# A three-helix minibinder against a TrmB family regulator

The starting design is a 64-residue, three-helix minibinder that lies along a helix of its target, a TrmB family transcriptional regulator from Halanaeroarchaeum.

Target sequence: MEPSIRTFGYPPMSPGQLLEKVFDLSGEEERLYEWMLTQEEPIIPDDVVEFLGCSSSSAYRYIDTLENRGLIVEKAVYRSKQLRSGYVATPPEEVSDALEDWIDRRYELCQEAIENRTFANEIECNAD

Starting binder: SMEVFYEIIERKKPQFIALFVDALREARDEGDEEFERNAKELLEEVDEYMLGGVKAVVRYLLAQ

Binder helix 1 follows the target from P92 to R117, mixing hydrophobic packing with salt bridges. Helix 2 reaches target F119 and I123, and helix 3 rests near target V22, L99 and W102. All structures and outcomes here are model predictions, untested by experiment. Each candidate is made from the best design so far, the incumbent, and compared with it.

## The middle of helix 1

The first candidate, F16→E, replaces a binder ring that packs on target I103, R106 and Y107. Predicted affinity falls sharply, and the model cannot place the binder with confidence. Although R106 offers a positive charge, glutamate probably cannot make up for the ring's broad nonpolar surface.

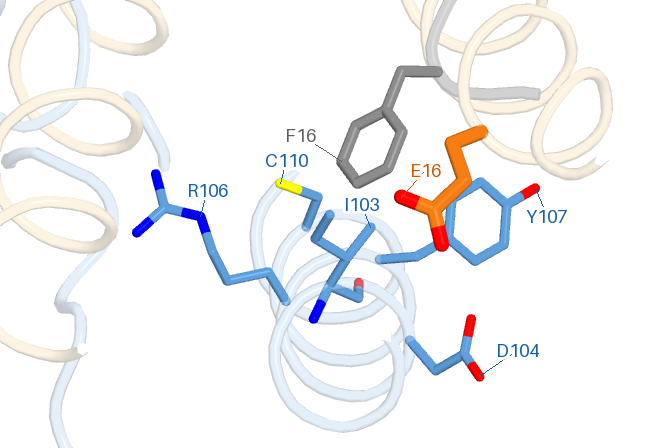
F16→E overlaid on the earlier pose near target I103, R106 and Y107, with the old side chain gray, the new one orange and target residues blue. Dashes in these pictures mark polar contacts in a single prediction; the discussion ignores those that don't recur across predictions.

Q15→K/K40→E changes binder Q15, which rests on target Y107, and binder K40, which has no steady partner on the target. By the model's reckoning this is a stronger binder, and it becomes the incumbent. K15 keeps Y107 and adds a salt bridge to target D104, while E40 stays unengaged. The pose shifts, bringing binder F5 onto target L19, binder L42 onto target C110, and binder E45 near the like-charged target E124. The bridge is a plausible cause, but neither swap is tested alone.

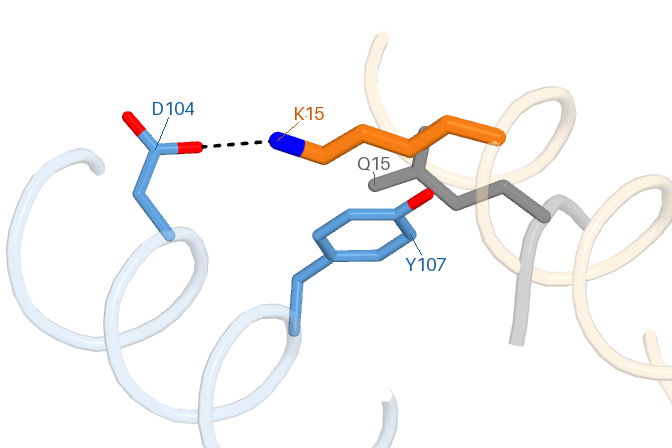
Q15→K beside target D104 and Y107.

I8→M alters a binder residue seated on target S96, L99 and E100. The binder is expected to bind much less tightly, and no reliable pose emerges. Methionine is also hydrophobic, so the site may need isoleucine's compact, branched shape.

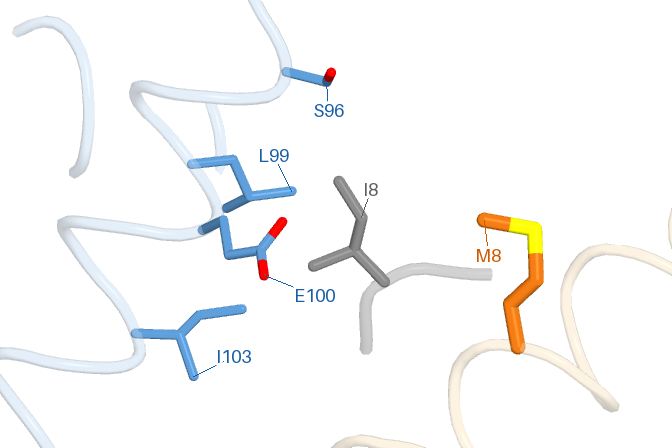
I8→M overlaid on the earlier pose, with target S96, L99, E100 and I103.

L19→Y changes the binder leucine that lies against target Y107, C110, Q111 and I114. Judged against the incumbent, it greatly diminishes predicted binding, leaving the placement uncertain. A rigid phenol ring is probably too bulky for this enclosed spot.

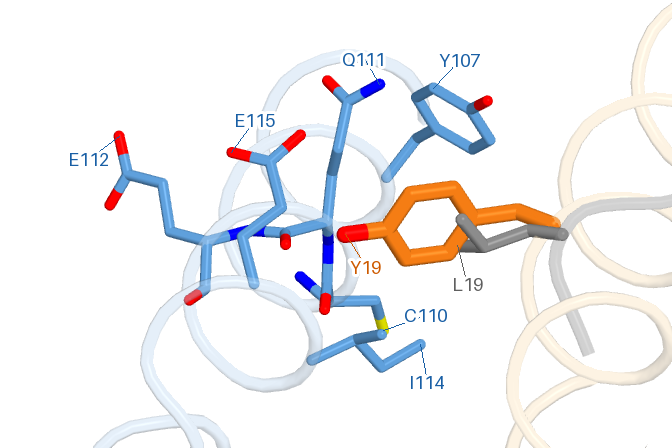
L19→Y overlaid on the earlier pose, with target Y107, C110, Q111 and I114.

I8→Y puts a ring where the binder's isoleucine meets target S96, L99 and E100. Computed affinity drops steeply, with no dependable pose. Like methionine, tyrosine reaches farther than isoleucine and may hold the helices apart.

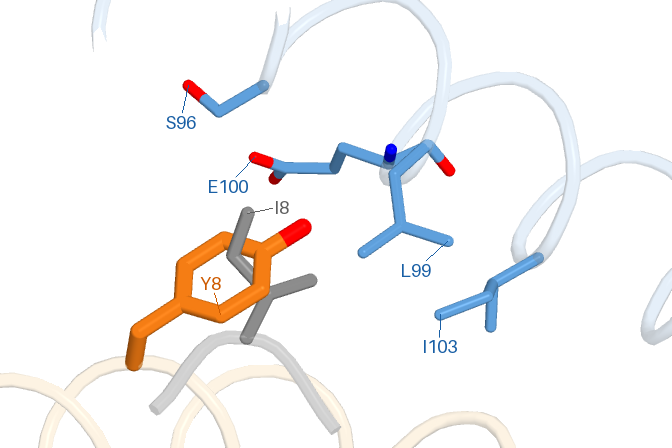
I8→Y overlaid on the earlier pose, with target S96, L99 and E100.

I8→N/K15→M changes that same isoleucine along with the binder lysine that bridges to target D104 and rests on Y107. The model rates this a far weaker binder and finds no convincing arrangement. Asparagine offers little hydrophobic surface and methionine cannot form a salt bridge, so either swap could be responsible.

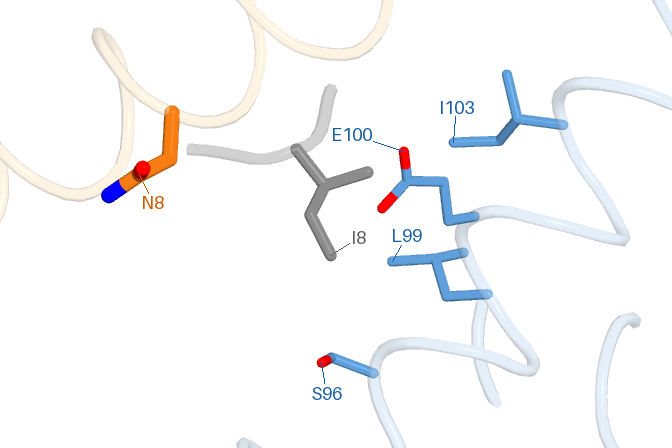
I8→N overlaid on the earlier pose, with target S96, L99 and E100.

## The flanks of helix 1

F20→H swaps a binder ring that packs on target C110 and I114. The binder is expected to bind more tightly, and the swap is kept. H20 only grazes those residues, but binder L42 now reaches target I114, binder M50 settles on target I103, and binder E45 is no longer close to target E124. The smaller ring may let helix 2 seat better, a benefit felt away from the swap itself.

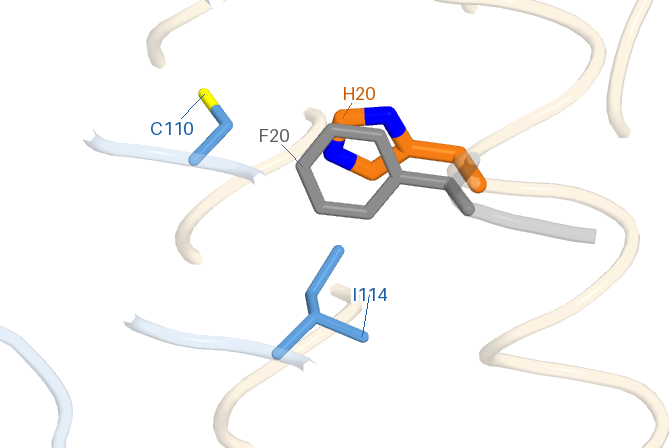
F20→H beside target C110 and I114.

I9→T changes a binder residue touching target L18 and I103. It confers much poorer predicted binding, and the pose becomes uncertain. Threonine keeps the branching but is shorter and polar, probably a poor match for two aliphatic partners.

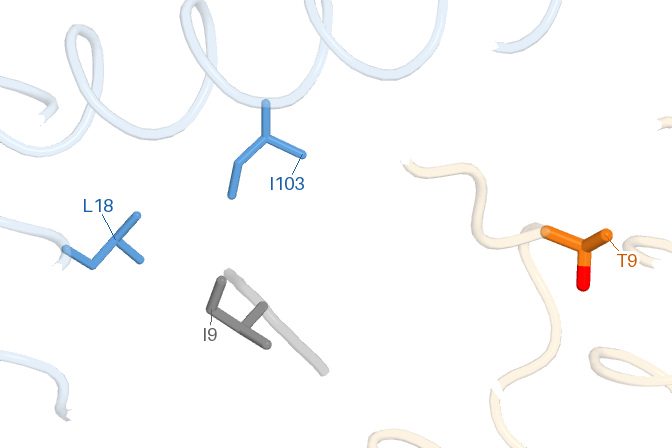
I9→T overlaid on the earlier pose, with target L18 and I103.

K15→R/M50→F alters the binder lysine on target D104 and Y107 and the binder methionine on target I103. Predicted affinity decreases greatly. R15 keeps Y107 but loses the salt bridge, and F50 stays on I103. The pose shifts: binder V54 gains target L99 and I103, while binder V4, F5 and I9 lose target P92, L19 and I103, respectively. The larger side chains may pry the start of helix 1 loose, though their effects cannot be separated.

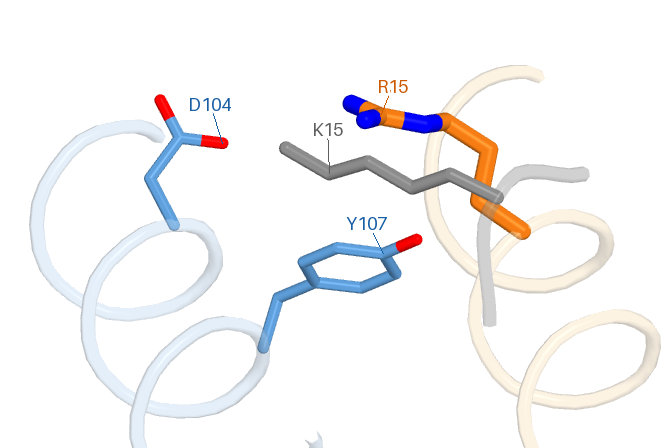
K15→R beside target D104 and Y107, with the old binder overlaid on the new pose.

## Helix 2 and its neighbor

F35→T replaces the binder ring lying on target I114, R117 and F119. By the model's reckoning the variant is a far weaker binder, without a trustworthy pose. Threonine is probably too small to span these partners.

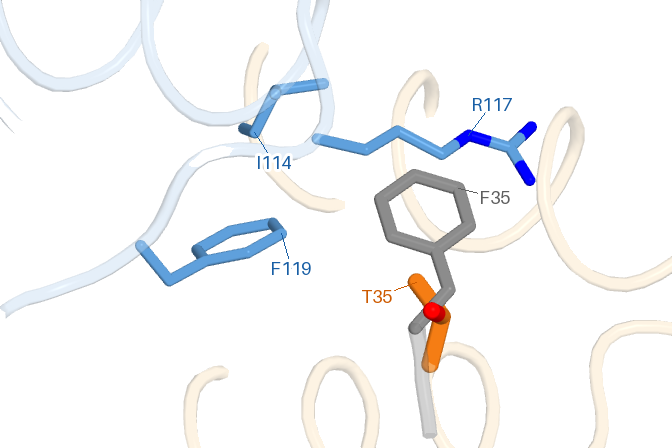
F35→T overlaid on the earlier pose, with target I114, R117 and F119.

N38→L changes a binder amide that rests on target F119. Binding is expected to be much less tight, and the model settles on no clear placement. Leucine would seem a natural partner for phenylalanine, so the contacts do not explain this result.

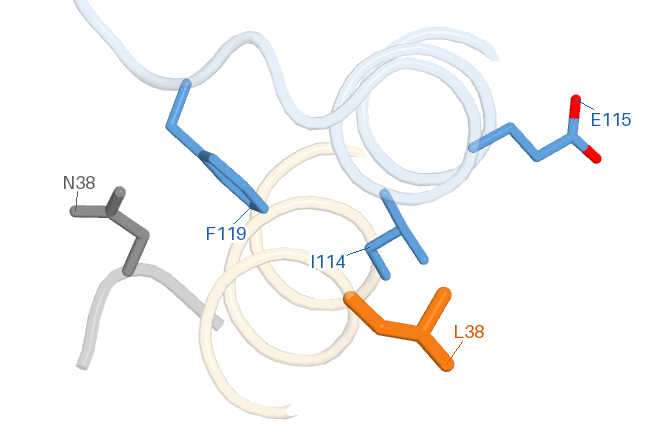
N38→L overlaid on the earlier pose, with target I114, E115 and F119.

Back on helix 1, I8→Y is tried again, now with H20 present and the isoleucine still on target S96, L99 and E100. Against this incumbent too, it sharply diminishes predicted binding and yields no secure pose. Whatever H20 changes, it apparently makes no room for a ring here.

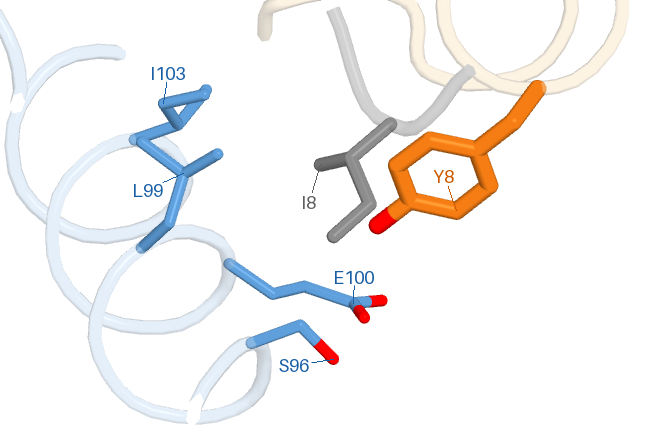
I8→Y overlaid on the earlier pose, with target S96, L99, E100 and I103.

E48→S changes a binder glutamate that packs on target P12 and shares a backbone hydrogen bond with target M13. Predicted affinity increases, making this the incumbent. S48 keeps that bond, adds another to the backbone of target P11, and packs on target Y10 in place of P12. Binder E44 and E45 also come to rest on Y10. A small polar residue probably lets this target loop draw closer to helix 2.

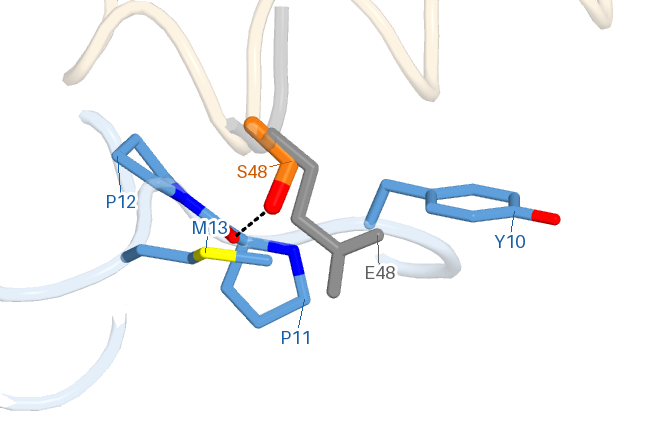
E48→S beside target Y10, P11, P12 and M13.

## Charged contacts and the packing beside them

I8→F/E26→M changes the binder isoleucine on target S96, L99 and E100, and the binder glutamate paired with target R117. The model scores this as a much weaker binder and cannot place it reliably. Crowding at position 8 would echo the tyrosine results, but the loss of charge may matter too.

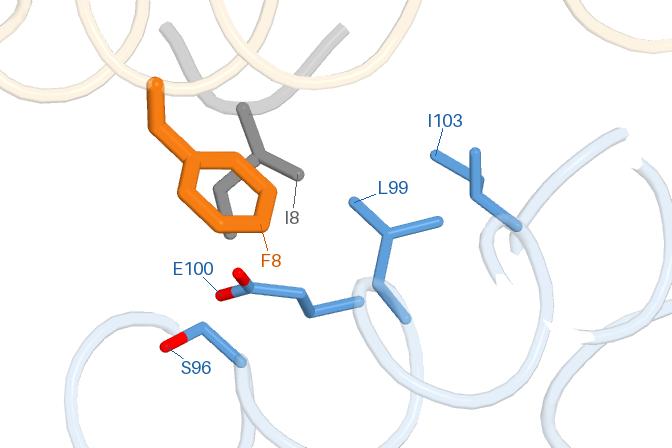
I8→F overlaid on the earlier pose, with target S96, L99 and E100.

K12→S replaces a binder lysine that packs on target E100 and I103 and forms salt bridges with E100 and D104. The binder is expected to bind far less tightly. S12 only brushes I103, and both bridges vanish. The pose shifts, with binder M2 gaining target E34, binder L42 leaving target C110 and I114, and binder E44 leaving target Y10. Lysine's reach and charge seem to help hold the whole binder in register.

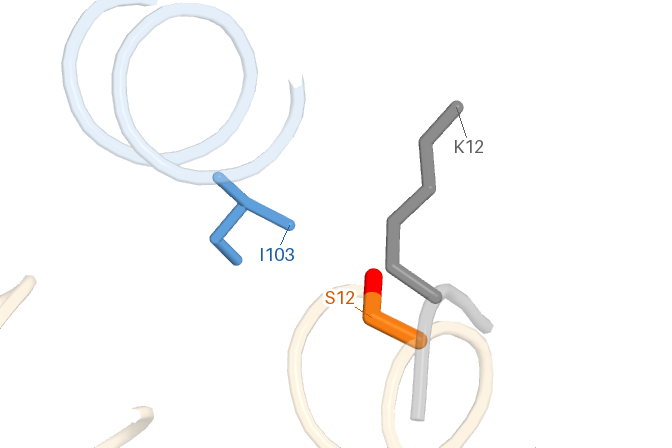
K12→S beside target I103, with the old binder overlaid on the new pose.

E45→Q neutralizes a binder glutamate resting on target Y10. Judged against the incumbent, predicted binding is greatly diminished, and the pose is in doubt. Glutamine has nearly the same shape, and the contacts offer no explanation.

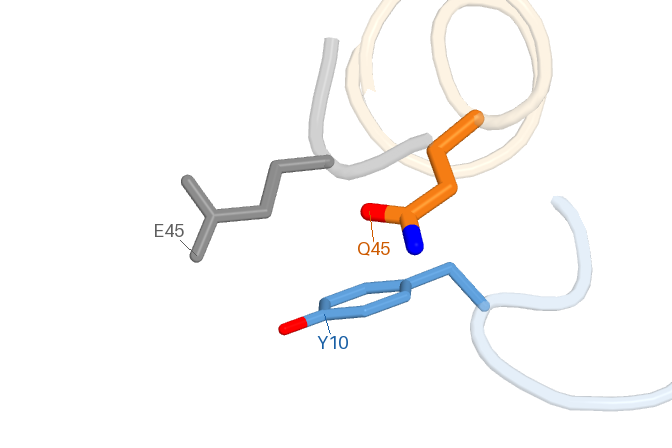
E45→Q overlaid on the earlier pose, with target Y10.

K12→R changes the binder lysine that bridges target E100 and D104 and lies on I103. Computed affinity falls steeply. R12 keeps the packing and the D104 bridge but loses the bridge to E100. Binder V4, I9 and E44 also lose target S96, I103 and Y10, respectively. Charge alone appears insufficient, perhaps because the broad guanidinium group cannot sit between the two acids as lysine's amine does.

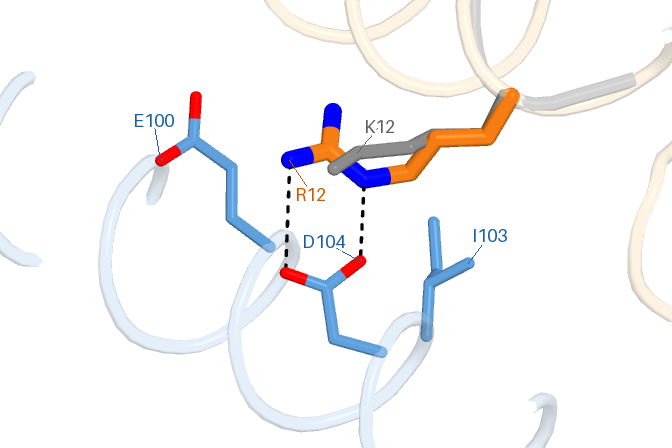
K12→R beside target E100, I103 and D104, with the old binder overlaid on the new pose.

F35→L puts an aliphatic side chain where the binder's ring meets target I114, R117 and F119. By the model's reckoning this is a far weaker binder, with no well-defined pose. Taken with threonine, it suggests that the site needs a large, flat aromatic face.

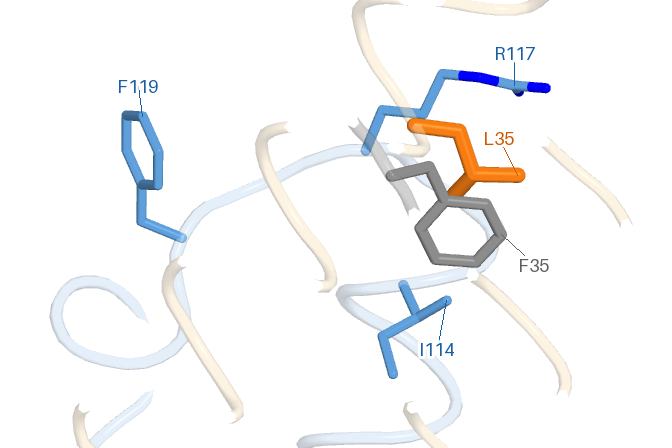
F35→L beside target I114, R117 and F119.

I8→Q/R11→H changes the binder isoleucine on target S96, L99 and E100, and the binder arginine that bridges to E100. Binding is expected to be much less tight, and the placement is unreliable. Glutamine is polar and unbranched near the backbone, while histidine is shorter than arginine and mostly neutral, so both could contribute.

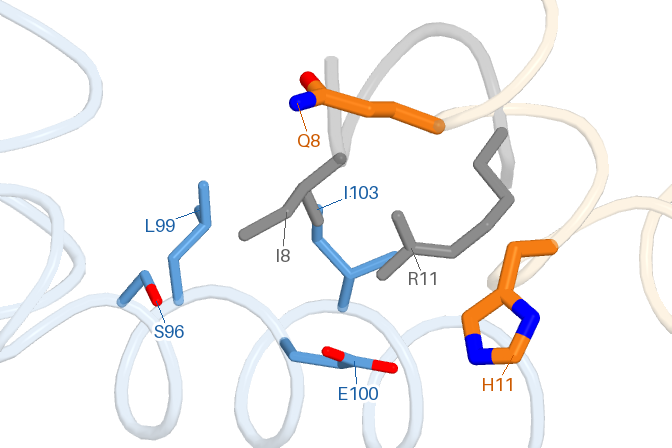
I8→Q/R11→H overlaid on the earlier pose, with target S96, L99, E100 and I103.

## What the target wants

The best design carries Q15→K/F20→H/K40→E/E48→S. It is predicted to bind far better than the start, with a confidently modelled interface.

Final binder: SMEVFYEIIERKKPKFIALHVDALREARDEGDEEFERNAEELLEEVDSYMLGGVKAVVRYLLAQ

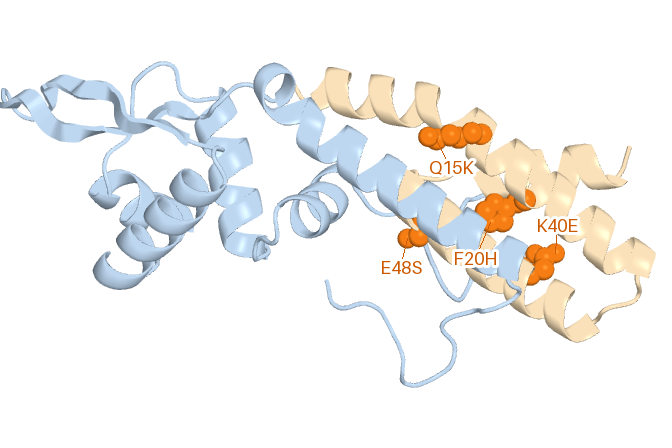
The whole final complex, with the target pale blue, the binder pale orange and side chains that differ from the start as orange spheres.

The predictions favor closely fitted hydrophobic side chains along the target helix. Binder I8 sits on target L99, I9 on target L18 and I103, and L19 between target Y107 and I114. Aromatic rings suit binder position 16, against target I103, R106 and Y107, and position 35, against target I114, R117 and F119. At binder position 20, histidine is preferred to phenylalanine.

Around this core, the models favor complementary charge. Binder R11, K12 and K15 face target E100 and D104, with lysine preferred to both serine and arginine at 12. Binder E26, E30 and D32 pair with target R117. On helix 2, serine at 48 suits the target loop from Y10 to M13, and N38 and E45 are best kept, although the reasons are unclear.

The predictions argue against longer or bulkier residues at binder position 8, a tyrosine at 19, a small polar residue at 9, and removing the rings at 16 and 35. They also counsel caution with conservative swaps, since similar chemistry often fails to preserve the modelled fit.